Interviewer: What is the target, and where does the binder sit?

Designer: It is an outer membrane lipoprotein BamD-like domain-containing protein from Fodinibius, possibly just one domain of it. The site spans several helices and the loop after them, mixing hydrophobic and charged side chains.

Interviewer: The target sequence is: MNNPETTILFLITGLITACGSHEAMPILQKARMKVVNKQYLEAIFTAEKIVEHYPGTAFEESARKIIYLINKHHLDEEYTVTV

The starting minibinder, 72 residues forming two helices and an acidic tail, is: SNRREYDRGTRKVVRAARRKLRRARNNDSADSEETIRAIIKDFKRAMRELWLAYGADDDDDDDDDDDLEKYM

This is the structural model for those sequences.
């Protein structure tokens, strides 16, 4: 374990897990990994699922930010879809 | 507000593109790549129109795009 952000996310998850939001974290991490891999369209789609299924949560805010930043900064990049 | 309208429009555009791409992938036809590219082009045009309508004059300098890279 050489990633201190994992420790911070663990503490936040322990604080937030009272009501279903724990299931949103893996989806959010998936969207973030798609951004890292430059799969921007798939990241948008994954993040939109969080907006749809977890309204009123901090995960919704993070997901909307991911979509917003991709559309602001990466809209002109080639979006590839794996066959 | 403009942010609310942008968010509402974004949801509609993203959901429509997702549905169209799902159908195009399921068809698995010889023209599927061309169809997918057209759907993505239309998605980008729709998002650009939303930005021009509700986002282009919002000169908010404190973007958090670096935060996405912290999870690398």
């Amino acid at each position: 374990m050489n990633n201190p952000e994992t420790t911070i996310l663990f503490l936040i998850t322990g604080l937030i897990t009272a009501c279903g939001s724990h299931e949103a974290m893996p989806i959010l991490q998936k969207a973030r990994m798609k951004v890292v891999n430059k799969q921007y369209l798939e990241a948008i789609f994954t993040a939109e699922k969080i907006v749809e299924h977890y309204p009123g949560t901090a995960f919704e805010e993070s997901a909307r930010k991911i979509i917003y930043l991709i559309n602001k900064h990466h809209l002109d990049e080639e979006y590839t879809v794996t066959v | 507000s403009n942010r609310r309208e942008y968010d509402r429009g974004t949801r509609k555009v993203v959901r429509a593109a997702r549905r169209k791409l799902r159908r195009a992938r399921n068809n698995d036809s010889a023209d599927s790549e061309e169809t997918i590219r057209a759907i993505i082009k239309d998605f980008k045009r729709a998002m650009r129109e939303l930005w021009l309508a509700y986002g282009a004059d919002d000169d908010d300098d404190d973007d958090d795009d670096d935060d996405l890279e912290k999870y690398m």

What kind of evidence do we have?

Designer: All structures and binding effects here are computed predictions, with none measured in a laboratory. Each round is compared with the parent sequence, meaning the best design so far.

Interviewer: Round one is I40->M, in the binder's second helix. What happens?

Designer: I40 rests against target L41 and Y79. With methionine, predicted binding is much weaker. M40 keeps L41 but trades Y79 for target F45, and contacts shift elsewhere too. The longer, unbranched chain probably fits this hydrophobic patch poorly.

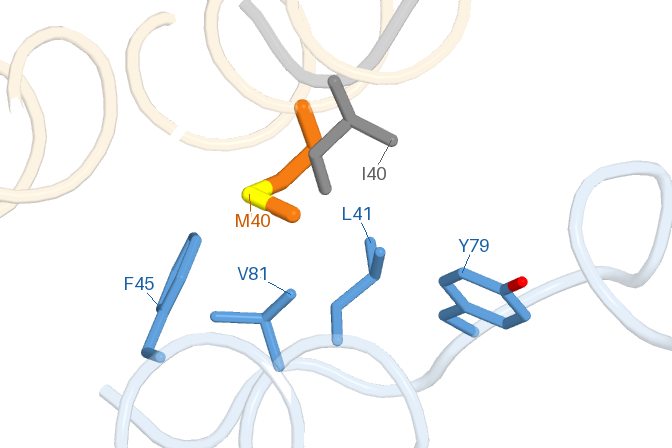
I40->M, with the old side chain gray, the new one orange, and target L41, F45, Y79 and V81 blue. These views use one predicted model apiece and draw its polar contacts as dashes; the text goes by what most predictions agree on, which may be fewer bonds.

Interviewer: What about Y6->F, in the first helix?

Designer: Y6 lies against target Y68. Predicted binding is essentially unchanged, and ties leave the parent sequence as it is. Phenylalanine keeps the same contact, suggesting that the hydroxyl adds little here.

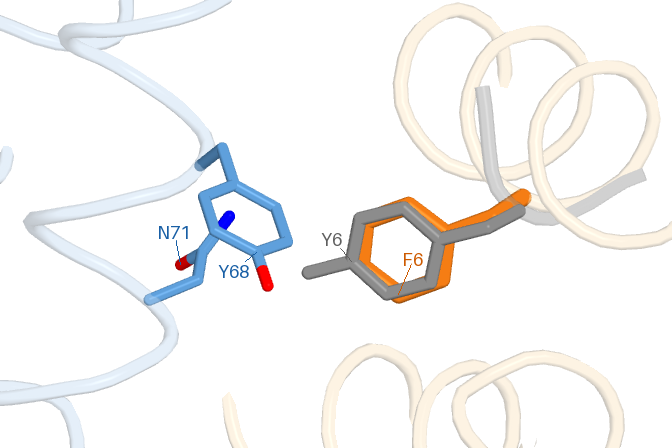
Y6->F beside target Y68 and N71.

Interviewer: And D63->E, in the tail?

Designer: D63 touches target K72 and forms a salt bridge with it. The variant is predicted to bind about as tightly. E63 has no stable partner, so that bridge appears dispensable, though a new backbone hydrogen bond from binder D66 to target H73 may compensate.

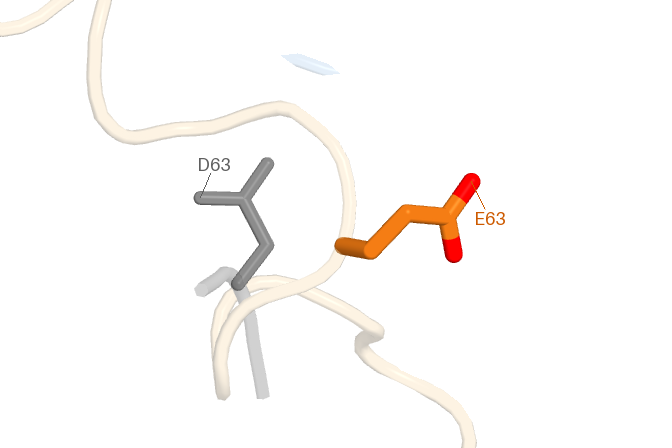
D63->E, with the old binder laid onto the new pose and no target residue near enough to draw.

Interviewer: How does K44->A fare?

Designer: K44, in the second helix, lies against target L75 and Y79 and hydrogen bonds to the backbone of L75 and E77. The swap is predicted to diminish binding sharply, and the binder can no longer be placed reliably. Lysine probably holds the target loop with both its hydrocarbon stem and its charged tip, which alanine lacks.

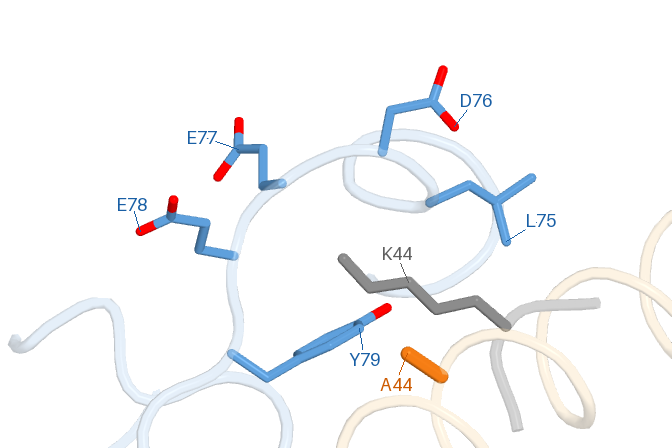
K44->A with target L75, D76, E77, E78 and Y79.

Interviewer: What does I36->L do, earlier in that helix?

Designer: I36 contacts target V81. Predicted binding stays about level. Leucine makes no lasting contact with the target, so this peripheral interaction seems to contribute little.

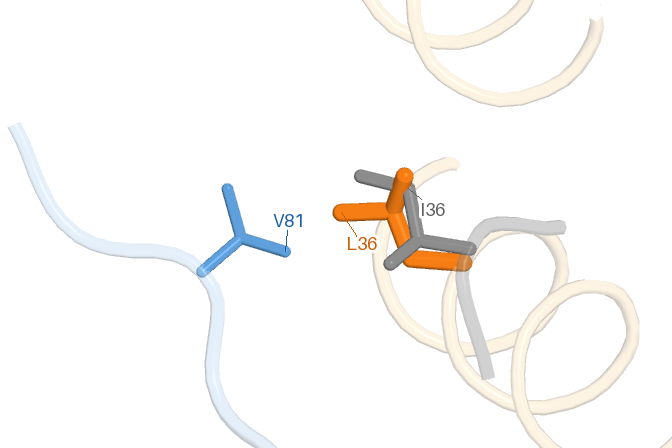
I36->L near target V81.

Interviewer: And R25->W, in the first helix?

Designer: R25 only grazes target V81. This variant is predicted to bind more weakly. Tryptophan settles against target V81 and V83, while binder K44 loses its hydrogen bond to the target's L75 backbone. The bulky ring may disturb how the loop sits, costing more than its new contacts return.

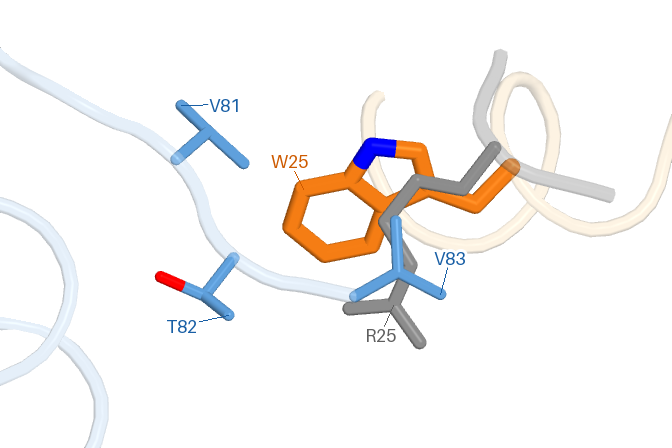
R25->W with target V81, T82 and V83.

Interviewer: What comes of D65->P?

Designer: D65 is a tail residue with no consistent target partner. The swap makes no appreciable difference to predicted binding. Proline just brushes target H73 and H74, and the tail apparently tolerates its restricted backbone.

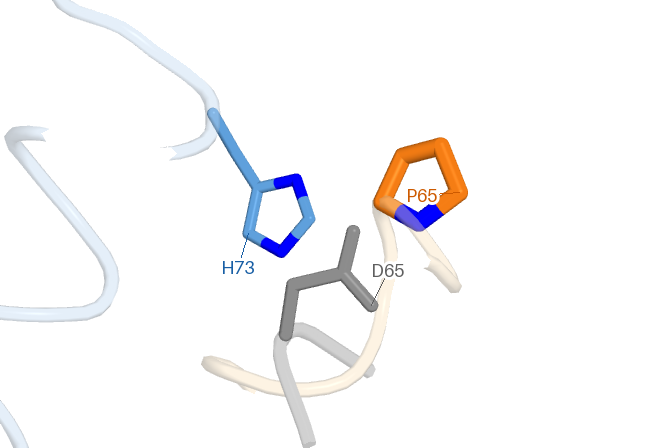
D65->P near target H73, with the old binder laid onto the new pose.

Interviewer: Back at position 63, what about D63->Y?

Designer: The parent sequence still has aspartate paired with target K72. Predicted binding is again about the same. Tyrosine lies against target K65 and Y68 instead. Since two quite different replacements are tolerated, this position probably has no strict requirement.

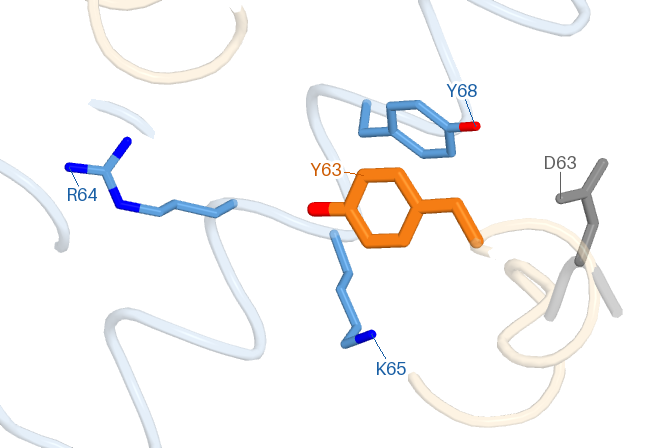
D63->Y with target R64, K65 and Y68, the old binder laid onto the new pose.

Interviewer: Round nine combines D7->S/F43->I. What do those residues touch?

Designer: D7, in the first helix, contacts target R64, while F43, in the second, sits against target L41 and I44. Together the swaps make predicted binding far weaker, and no dependable bound arrangement emerges. Losing the aromatic ring from a hydrophobic patch is a plausible cause, but this round cannot separate the two changes.

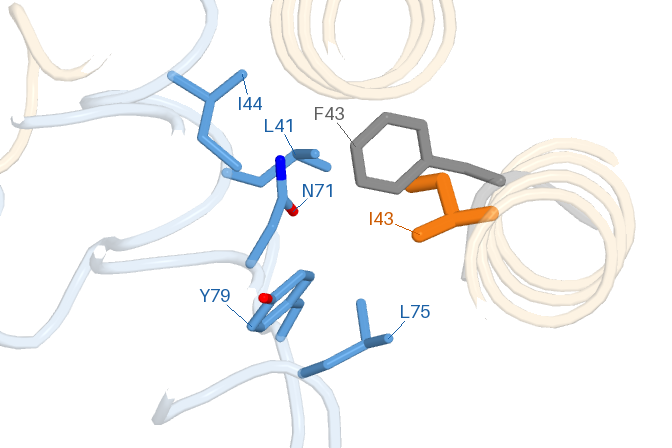
F43->I with target L41, I44, N71, L75 and Y79, the variant laid onto the earlier design's pose.

Interviewer: What happens with R11->D?

Designer: R11, in the first helix, makes only glancing contact with target E48. The swap is predicted to boost binding, and it enters the parent sequence. D11 forms a salt bridge with target R64, although it also sits near the negatively charged E48. Replacing a positive charge near R64 with a negative one seems to outweigh that repulsion.

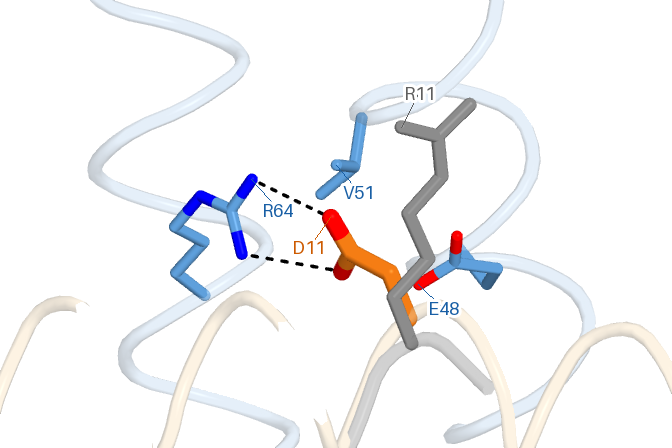
R11->D with target E48, V51 and R64.

Interviewer: On that parent sequence, what does F43->Y do?

Designer: F43 has its ring against target L41 and I44. The tyrosine variant is predicted to bind much more weakly. Its placement is too uncertain to read contacts from, but the only addition is a hydroxyl, which suggests that this hydrophobic spot accommodates extra length or polarity poorly.

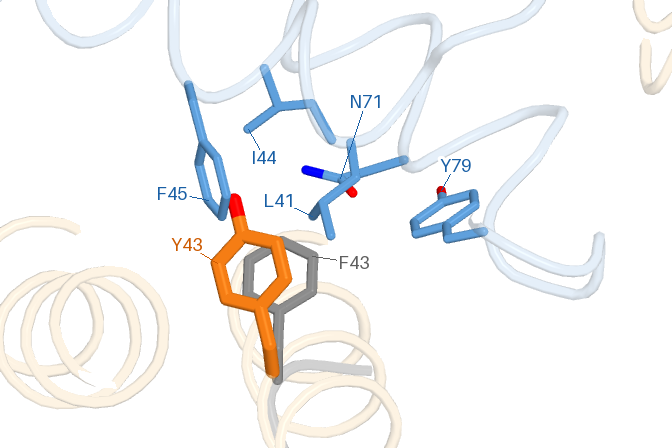
F43->Y with target L41, I44, F45, N71 and Y79, the variant laid onto the earlier design's pose.

Interviewer: How about D7->Q/V14->I, both in the first helix?

Designer: D7 now has a salt bridge to target R64, and V14 nestles against target I44, F45 and E48. Predicted binding is stronger, so both swaps carry forward. Q7 still touches R64 without the bridge, while I14 keeps valine's partners and also reaches target I67. Binder Y6 trades its contact with target Y68 for a hydrogen bond to N71, and binder R25 and K44 lose hydrogen bonds to the target backbone at T82 and L75, respectively. Isoleucine's extra carbon may fill the hydrophobic space better, though neither swap is tested alone.

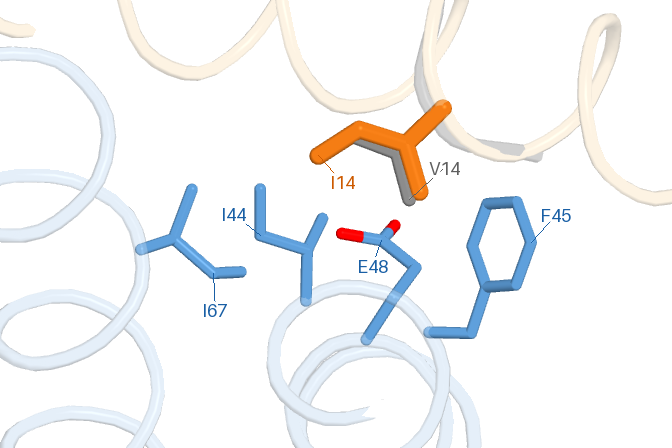
V14->I with target I44, F45, E48 and I67.

Interviewer: And D59->E?

Designer: D59 sits in the tail without a regular target contact. Predicted binding hardly moves. Glutamate finds no partner either, and the salt bridge between binder R15 and target E52 disappears at no evident cost.

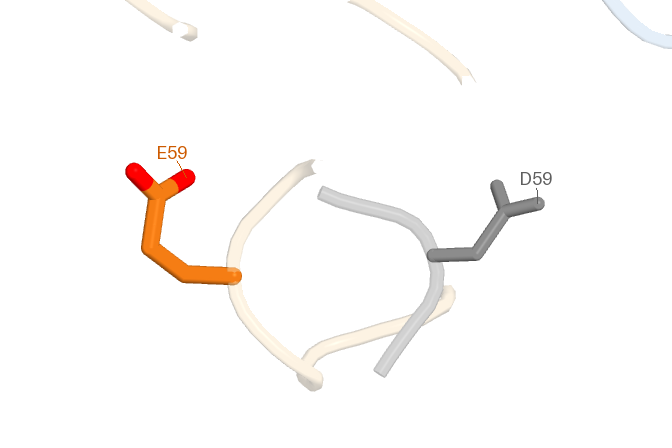
D59->E, with the old binder laid onto the new pose and no target residue close enough to show.

Interviewer: What follows from K41->A/M72->Q?

Designer: K41, in the second helix, has no settled target contact, and M72, at the tail's tip, touches target V36. The pair is predicted to boost binding, and both join the parent sequence. A41 stays out of contact, while Q72 lies against target R32 and makes a backbone hydrogen bond to it. Binder Y71 gains contact with target V35, and binder R25 regains its bond to the target's T82 backbone. A better seated tail could explain the gain, as could alanine's preference for helices, so the credit remains unassigned.

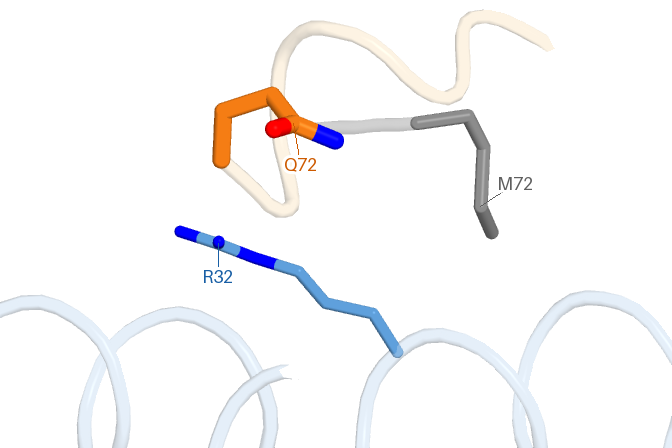
M72->Q beside target R32, with the old binder laid onto the new pose.

Interviewer: What happens when F43->Y/K44->A come together?

Designer: Here F43 contacts target L41, I44 and Y79, while K44 lies along target L75 and Y79 and bonds to the E77 backbone. Predicted binding is weaker, so neither swap is kept. Y43 retains only L41, A44 merely skims target T80 and V81, and binder R15 loses its bridge to target E52. A looser hold on both the hydrophobic patch and the loop is the likely cause. The drop is smaller than either swap produces alone in earlier parent sequences, which the contacts do not explain.

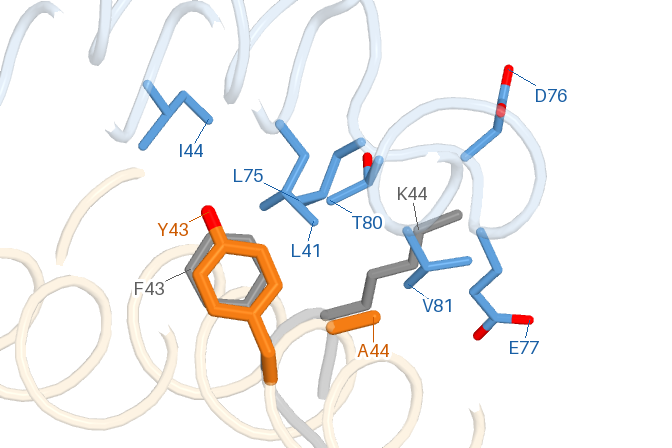
F43->Y/K44->A with target L41, I44, L75, D76, E77, T80 and V81.

Interviewer: How does R37->A/I40->V turn out?

Designer: Both are in the second helix, where R37 has no persistent partner and I40 now touches target L41 and V81. The variant is predicted to bind about as well as the parent sequence. A37 remains out of contact, and V40 lightly brushes target L41, Y79 and V81. Position 40 may accept a compact, branched side chain more readily than a long methionine, though the accompanying swap and different parent sequence blur the comparison.

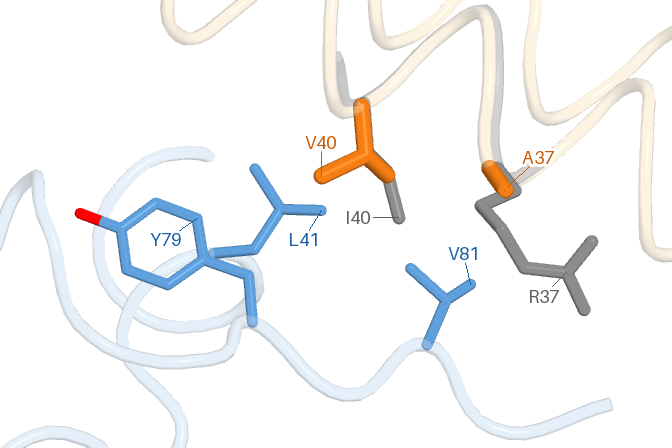
R37->A/I40->V with target L41, Y79 and V81.

Interviewer: What about Q7->E?

Designer: Q7 leans on target R64. Predicted binding holds steady, so glutamine stays. Glutamate keeps the contact and adds a salt bridge. Perhaps a second acid offers little because binder D11 already pairs with that arginine.

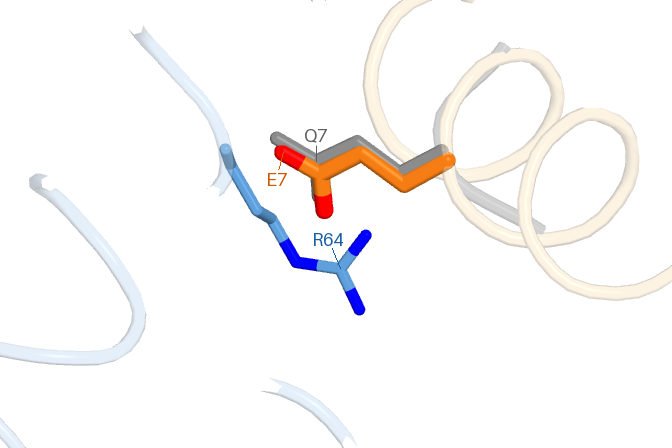
Q7->E beside target R64.

Interviewer: And D65->S?

Designer: D65 still has no firm contact with the target. The swap leaves predicted binding much as it is. Serine finds no partner either, which, together with the proline result, suggests a permissive position.

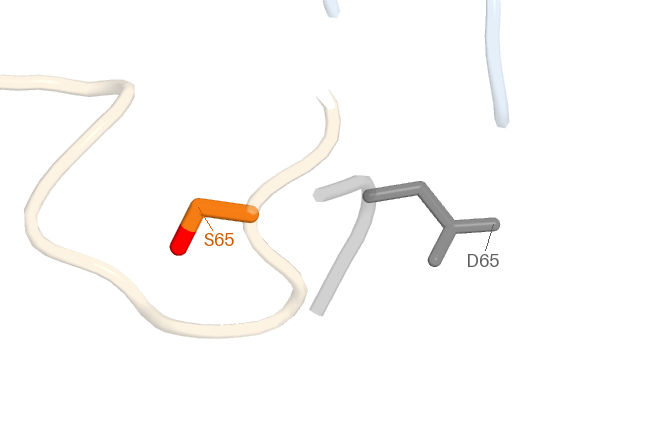
D65->S, with the old binder laid onto the new pose and no target residue within drawing distance.

Interviewer: Which design comes out best overall?

Designer: The one carrying D7->Q/R11->D/V14->I/K41->A/M72->Q. It is predicted to bind far more tightly than the starting design, and its interface is modelled with confidence. Its sequence is: SNRREYQRGTDKVIRAARRKLRRARNNDSADSEETIRAIIADFKRAMRELWLAYGADDDDDDDDDDDLEKYQ

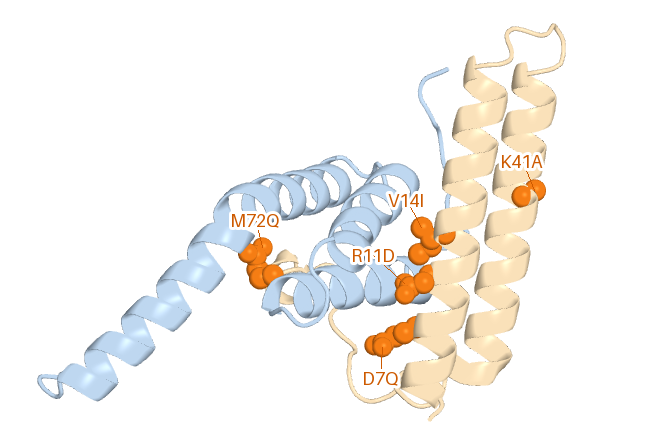
The whole final complex, with the target pale blue, the binder pale orange, and side chains that differ from the start as orange spheres.

Interviewer: So what does this target want from a binder?

Designer: The predictions favor closely fitted hydrophobic side chains over target L41, I44 and F45. On the binder, that means phenylalanine at 43, a compact branched residue at 40, and isoleucine at 14 reaching target I67, although its benefit is seen only alongside Q7. Binder A17, R18 and L21 cover target F45, and binder W51 meets target Y68 and K72, but those positions go untested.

Around that core, they favor lysine at binder position 44 to hold the target loop and aspartate at 11 to face target R64, with either glutamine or glutamate at 7. Alanine at 41 and glutamine at 72 are favored as a pair, with the tail's tip against target R32 and V35. Tail positions 59, 63 and 65 appear indifferent to the swaps tried.

The binder changes to avoid are methionine at 40, tyrosine and possibly isoleucine at 43, alanine at 44, and tryptophan at 25. In these predictions, preserving the fit of the core and the hold on the loop matters more than simply adding contacts.